Designing a nanobody against a bacterial DUF1858 domain

The target is a small bacterial protein containing a DUF1858 domain, a domain of unknown function. The site is mostly helical. On the target, hydrophobic Leu, Ile, Val and Met side chains lie among charged Lys, Arg, Asp and Glu. All structures and binding outcomes here are predictions from computer models of the interface, not measurements.

Target sequence: MRERITLDINLKELLEKYPETKEILWDYGLGKLEEEDLLDIVADKLTLKGFFRLMELDEEDQGKLWMEIQNLIRELEDSSWKEKN

Starting nanobody: QVQLQESGGGLVQAGGSLRLSCAASGHTKLIYAIGWFRQAPGKEREFVGAIIWLFGKTSYADSVKDRFTISRDNAKNTVYLEMNNLKPEDTAVYYCAAINILSVINGPPLDYPYWGQGTQVTVSS

The two are predicted to dock like this:
Amino acid sequence: MRERITLDINLKELLEKYPETKEILWDYGLGKLEEEDLLDIVADKLTLKGFFRLMELDEEDQGKLWMEIQNLIRELEDSSWKEKN
Amino acid sequence: QVQLQESGGGLVQAGGSLRLSCAASGHTKLIYAIGWFRQAPGKEREFVGAIIWLFGKTSYADSVKDRFTISRDNAKNTVYLEMNNLKPEDTAVYYCAAINILSVINGPPLDYPYWGQGTQVTVSS
């Protein structure tokens, strides 16, 4: 079972643990950060909460993005619920 | 360090138009947003509008919505404030200000730490 995440997770760590979240984050602005070569500049300090601020997501979009991420993680946990070793 | 320089202010009759420029220099890659602010004598500085550098997304104060337009020229690191249908109450010193990307990700409150010197706009009736 993968670890549960919070909004304080570092975005680089999130992508390492759940690479599948990249496509979700891409549509919300991650692609633009990579395109402009900004991701490396912010990588050490960029949390999911910081990403919400950077993209100026309103409360509705924040909730939608958060739910999309949680749903994906849940699907991944369902497909790999057996012990991982 | 970001440096900002406004230009284009002046005297204009009510109903007229002006276009202000905000030229950015220095560490411009770190700019997250450029905001326009104005301050009339004896009043507090007020937000006019902003553009998010990364996305080109704009926002405006209700008092200027539909009359003012913000745009940018990426090649020149310059943001414009196009002001139409000017009214005497638009008379103020107009400032552009910048916020860097690192300040945004660190959380609220969000301040604009980099300011230009301002340009006077005077709208006569």

Numbering is sequential along each chain rather than by an antibody scheme. Substitutions are always in the binder, whose three recognition loops are CDR1, CDR2 and CDR3. Each variant is built on and compared with the template, the best design so far.

The first variant is Tyr32→Arg/Phe55→Leu. In CDR1, Tyr32 packs against target Leu54 and hydrogen-bonds to its backbone; in CDR2, Phe55 rests on target Lys32 and Met55. According to the prediction, the pair makes the binder far worse at holding the target. No reliable complex emerges. Losing the aromatic ring at 32 could be responsible, but this variant cannot separate the two changes.

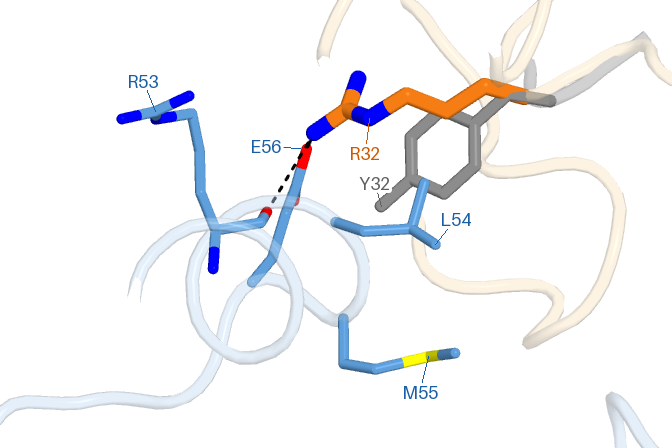
Tyr32→Arg near target Arg53, Leu54 and Glu56, with the old side chain gray, the new one orange and target residues blue. The close-ups each come from a single predicted structure, whose polar contacts are dashed; only those that persist from model to model count as bonds in the text.

Ser103→Asp/Leu110→Gly changes two CDR3 residues that make no steady contact with the target. The pair makes for a better predicted binder and becomes the template. Neither new residue holds a contact either, so the interface does not explain the gain.

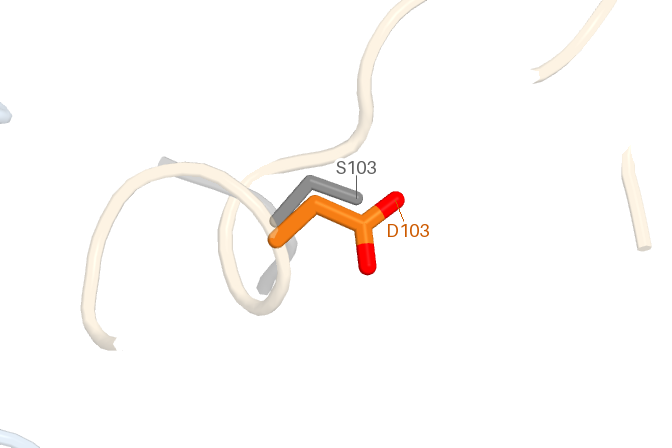
Ser103→Asp, with no target residue close enough to draw.

In Ile52→Val/Ile101→Asp/Ile105→Met, CDR2's Ile52 starts out against target Glu56. In CDR3, Ile101 touches target Leu38, Val42 and Leu54, while Ile105 touches target Val42, Lys45, Leu46 and Leu54 and forms a backbone hydrogen bond with target Arg53. With these applied, predicted binding is greatly reduced. The model finds no convincing placement. Asp101 is a plausible culprit, since burying a charge among hydrophobic side chains is costly.

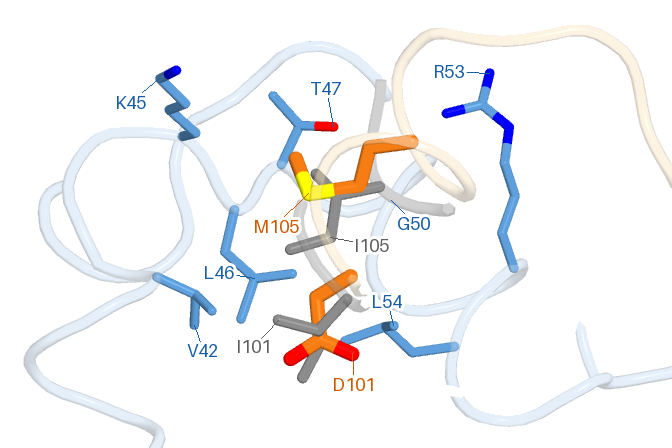
Ile105→Met and Ile101→Asp, laid onto the template's pose, near target Val42, Leu46 and Leu54.

Phe55→Val/Ile105→Ala shrinks the side chains lying on target Met55 and on the target's Val42, Leu46 and Leu54 patch. In the model, this appears to compromise binding severely. Val55 only grazes target Met55, and Ala105 keeps just the backbone bond. Both are probably too short to fill the space.

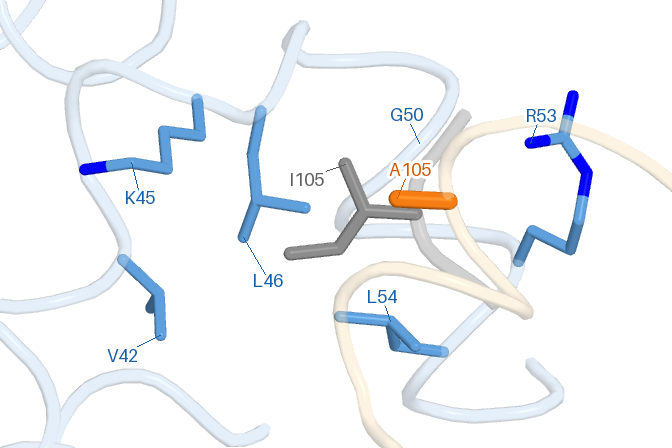
Ile105→Ala near target Val42, Leu46, Arg53 and Leu54.

Phe55→Leu/Asn106→Gln/Pro108→Lys replaces the ring on target Lys32 and Met55, along with two CDR3 residues: Asn106 brushes target Lys45 and Arg53, and Pro108 has no steady partner. The prediction has this binder holding the target better, and it becomes the template. Leu55 now packs against target Met55 and Glu56, and binder Leu54 also reaches target Met55, though binder Leu30 loses its packing on target Ile41. Gln106 and Lys108 add no contacts. A snugger CDR2 may explain the gain, but no substitution is isolated.

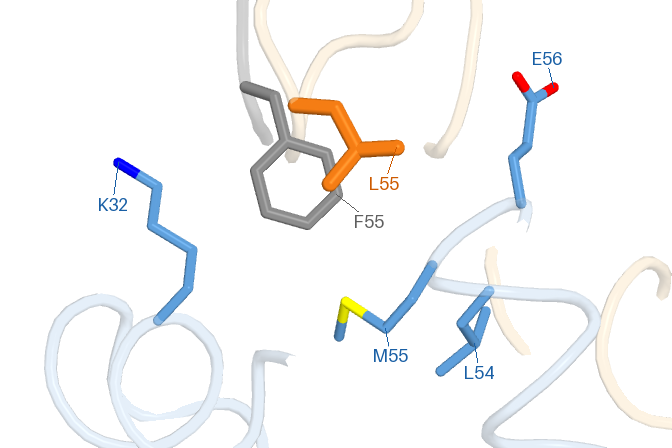
Phe55→Leu near target Lys32, Met55 and Glu56.

Ile105→Arg changes only the residue nestled against target Val42, Leu46 and Leu54. It makes for a much worse predicted binder. Arg105 has no steady contact, and binder Gln106 takes over the backbone bond to target Arg53. A long, charged side chain seems unsuited to this hydrophobic patch.

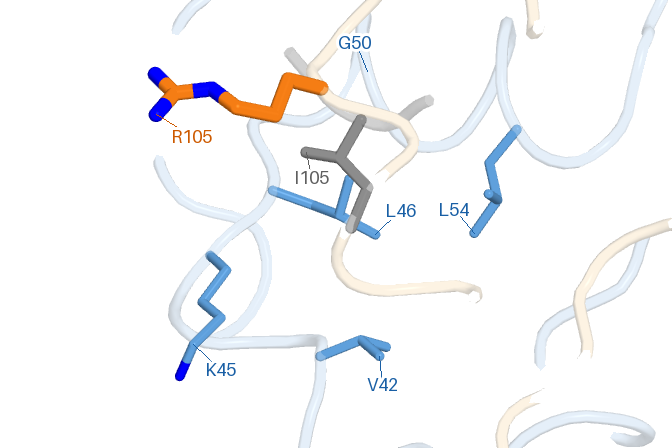
Ile105→Arg near target Val42, Lys45, Leu46 and Leu54.

Val104→Arg/Ile105→Leu/Gly107→Ile alters that same position and two neighbors: Val104 lies against target Arg53 and Leu54, and Gly107 grazes target Arg53. Binding is expected to fall sharply. Arg104 barely reaches the target, Ile107 makes no steady contact, and Leu105 touches only target Lys45 and Leu46, without the backbone bond. Repulsion between Arg104 and target Arg53 may contribute, as may leucine's different branching.

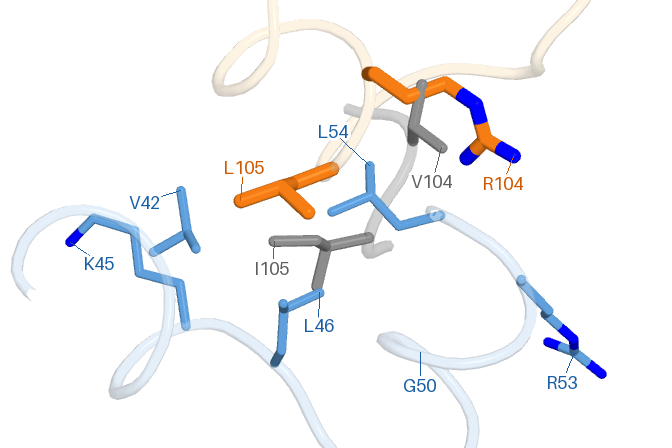
Ile105→Leu and Val104→Arg near target Leu46, Arg53 and Leu54.

Leu30→Ile/Tyr32→Phe/Val104→Leu involves CDR1's Leu30, lightly touching target Ile41, and two residues resting on target Leu54. The calculation suggests that these changes badly compromise binding. No dependable pose remains. Phe lacks the hydroxyl that can bond to the target's backbone, a possible cause, although the larger Leu104 could also crowd the interface.

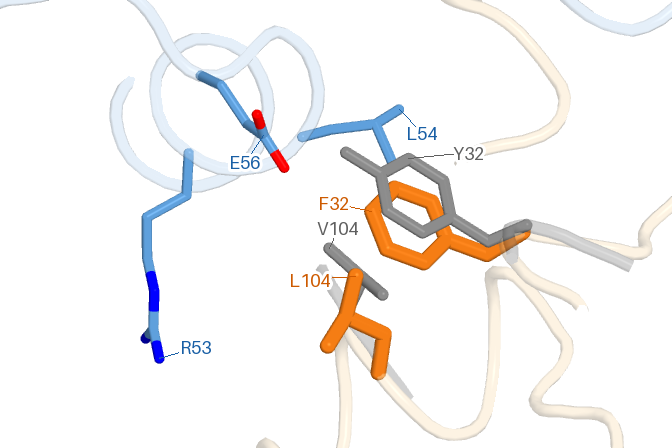
Tyr32→Phe and Val104→Leu near target Arg53, Leu54 and Glu56.

Ile52→Leu/Leu55→Phe/Gly107→Asp changes two residues on target Glu56, with Leu55 also on target Met55, and the glycine near target Arg53. According to the prediction, the binder becomes far worse at holding the target. Leu52 keeps its contact, Phe55 shifts to target Gly29, Lys32 and Met55, and Asp107 finds no steady partner. Binder Leu54 leaves target Leu33 and Met55 for Glu36, so the restored ring may displace CDR2, though the other changes could matter too.

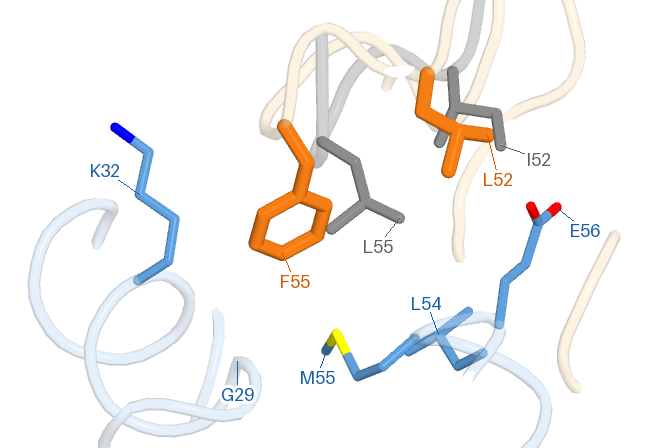
Leu55→Phe and Ile52→Leu near target Gly29, Lys32, Met55 and Glu56.

Thr58→Ile/Ile105→Met/Gln106→Gly combines a CDR2 position with no steady contact, the isoleucine on the hydrophobic patch, and its neighbor brushing target Lys45 and Arg53. The result is a worse predicted binder. Yet Met105 keeps isoleucine's contacts and adds target Lys45, while Ile58 and Gly106 touch little or nothing. The contacts do not explain the loss; greater loop flexibility is one possibility.

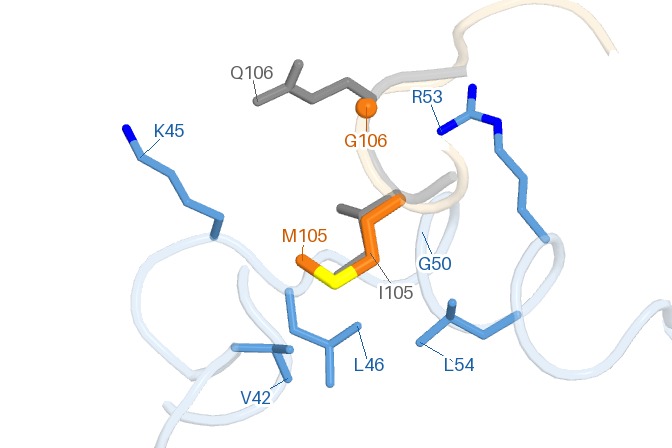
Ile105→Met and Gln106→Gly near target Val42, Lys45, Leu46 and Arg53.

Ile105→Tyr puts an aromatic ring where isoleucine meets target Val42, Leu46 and Leu54. With it applied, computed binding is greatly reduced. Tyr105 lies against target Leu46, Thr47 and Gly50, giving up target Val42, Leu54 and the backbone bond. The ring is probably too bulky to sit where isoleucine does.

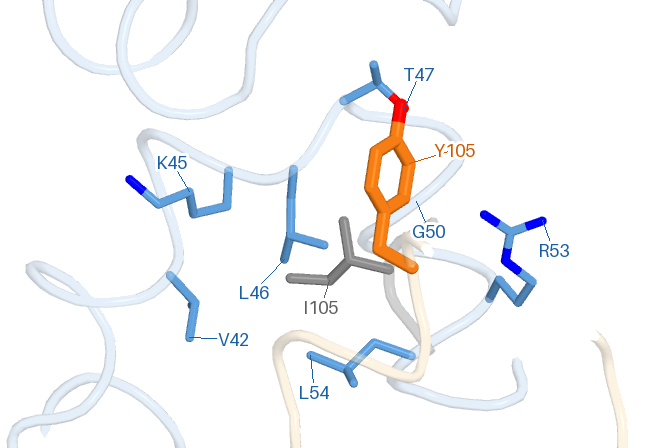
Ile105→Tyr near target Val42, Leu46, Thr47 and Gly50.

Leu54→Glu/Val104→Tyr replaces the CDR2 leucine that packs against target Lys32, Leu33 and Met55, and the valine on target Arg53 and Leu54. In the model, the pair appears to weaken binding greatly. Glu54 sits near the like-charged target Glu36. Tyr104 retains only target Leu54, and binder Ile105 loses both that residue and its backbone bond. Repulsion and crowding may each contribute.

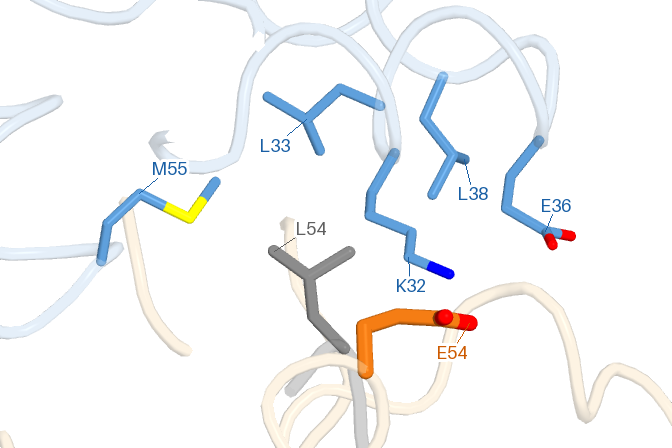
Leu54→Glu near target Lys32, Leu33, Glu36 and Met55.

Tyr32→Arg, now alone, removes the ring and hydroxyl that engage target Leu54. The prediction is a far poorer hold on the target. Again there is no reliable complex, so this substitution could by itself account for the first variant's result. Arginine can donate hydrogen bonds but apparently cannot replace tyrosine's combined packing and bonding.

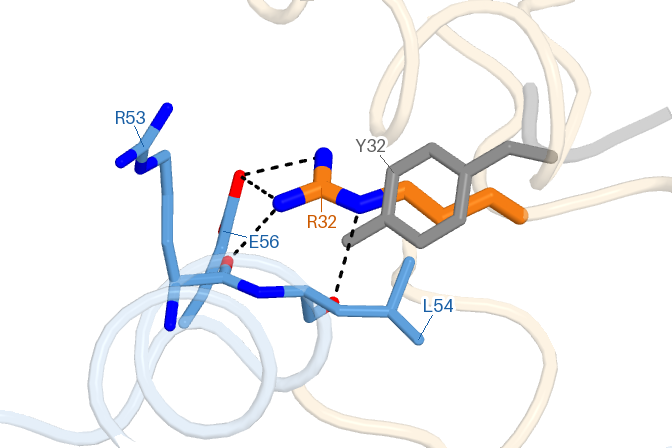
Tyr32→Arg near target Arg53, Leu54 and Glu56.

Tyr32→Arg/Leu54→Pro/Val104→Ile changes the two residues flanking target Leu54 and the leucine on target Lys32, Leu33 and Met55. This makes for a much worse predicted binder. No credible pose is found. Since Arg32 does that alone, little can be inferred about Pro54 or Ile104.

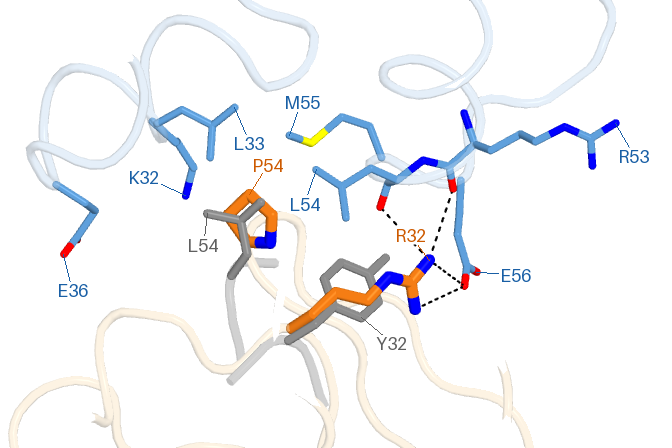
Leu54→Pro and Tyr32→Arg near target Lys32, Leu33, Arg53 and Leu54.

Leu54→Asp/Lys57→Arg/Leu102→Val alters the same CDR2 leucine, a nearby lysine salt-bridged to target Glu56, and a CDR3 leucine touching target Val42. Predicted binding drops steeply. The model cannot settle on a complex. Asp54, like Glu54, would trade hydrophobic packing for negative charge near target Glu36, though neither is tested alone.

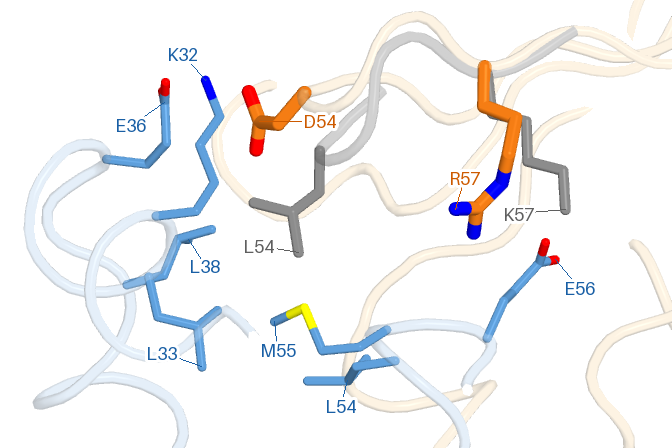
Leu54→Asp and Lys57→Arg, laid onto the template's pose, near target Leu33, Glu36 and Glu56.

Leu54→Trp enlarges the side chain against target Lys32, Leu33 and Met55. In the calculation, it appears to compromise binding. Trp54 keeps all three partners and binder Leu30 regains target Ile41, but binder Leu55 loses target Glu56. The larger ring may nudge its neighbor out of place.

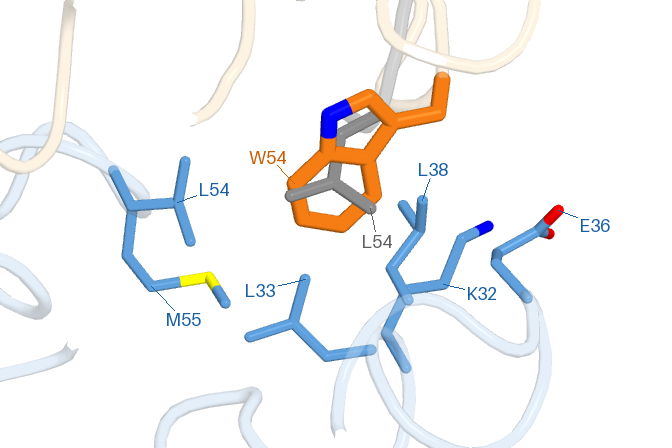
Leu54→Trp near target Lys32, Leu33 and Met55.

Trp53→Phe changes a CDR2 residue with no steady target contact. According to the prediction, it makes the binder better at holding the target, and it is kept. Phe53 has no steady contact either, and binder Leu54 loses target Met55, so the contacts leave the gain unexplained.

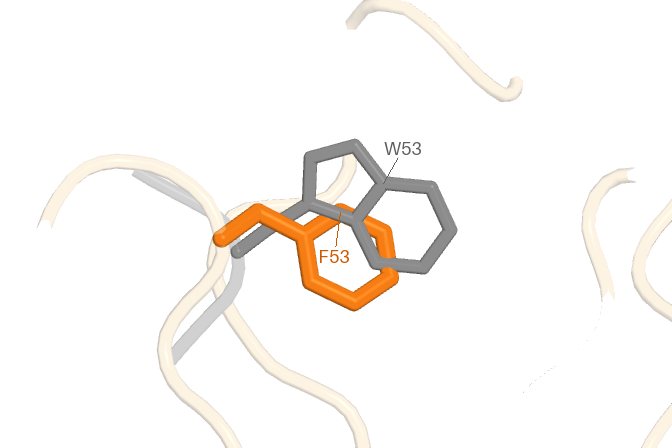
Trp53→Phe, with no target residue close enough to draw.

The best design overall carries Trp53→Phe/Phe55→Leu/Ser103→Asp/Asn106→Gln/Pro108→Lys/Leu110→Gly. It is predicted to bind far better than the starting nanobody, with a confidently modelled interface.

Final sequence: QVQLQESGGGLVQAGGSLRLSCAASGHTKLIYAIGWFRQAPGKEREFVGAIIFLLGKTSYADSVKDRFTISRDNAKNTVYLEMNNLKPEDTAVYYCAAINILDVIQGKPGDYPYWGQGTQVTVSS

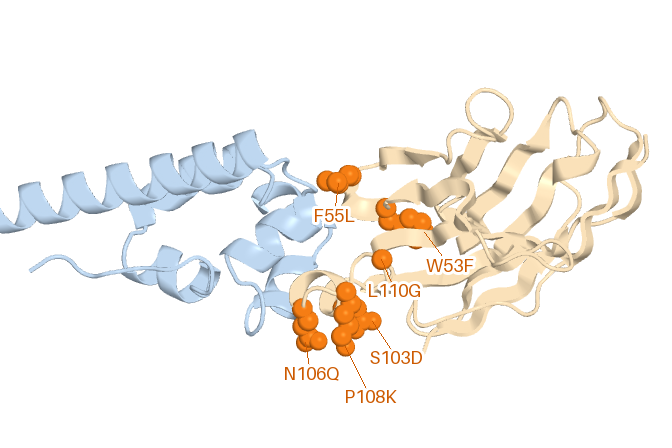
The final complex, with the target pale blue, the binder pale orange and side chains that differ from the start as orange spheres.

The predictions favor a binder that surrounds target Leu54 with closely fitting side chains. Keep Tyr32 for its ring and its hydrogen bonds to the target's Arg53 and Leu54 backbone. Keep Ile105 against target Val42, Lys45, Leu46 and Leu54, with its backbone bond to target Arg53; Arg and Tyr there each sharply lower predicted binding on their own. Binder Ile101, Leu102 and Val104 complete this aliphatic cluster, although their replacements are tested only in combination.

In CDR2, the models favor leucine at 54, against target Lys32 and Leu33, and leucine at 55, against target Met55 and Glu56. Binder Ile52 and the salt-bridging Lys57 also meet target Glu56. In CDR1, Lys29 and Leu30 cover target Ile41 and its surroundings, though Lys29 is never varied.

The predictions argue against charge on the hydrophobic patch, acids near target Glu36, and large rings at binder positions 54, 104 and 105. Apart from Leu55, the retained substitutions all lie where the binder has little or no target contact, which suggests preserving the hydrophobic contacts and varying the loop positions around them.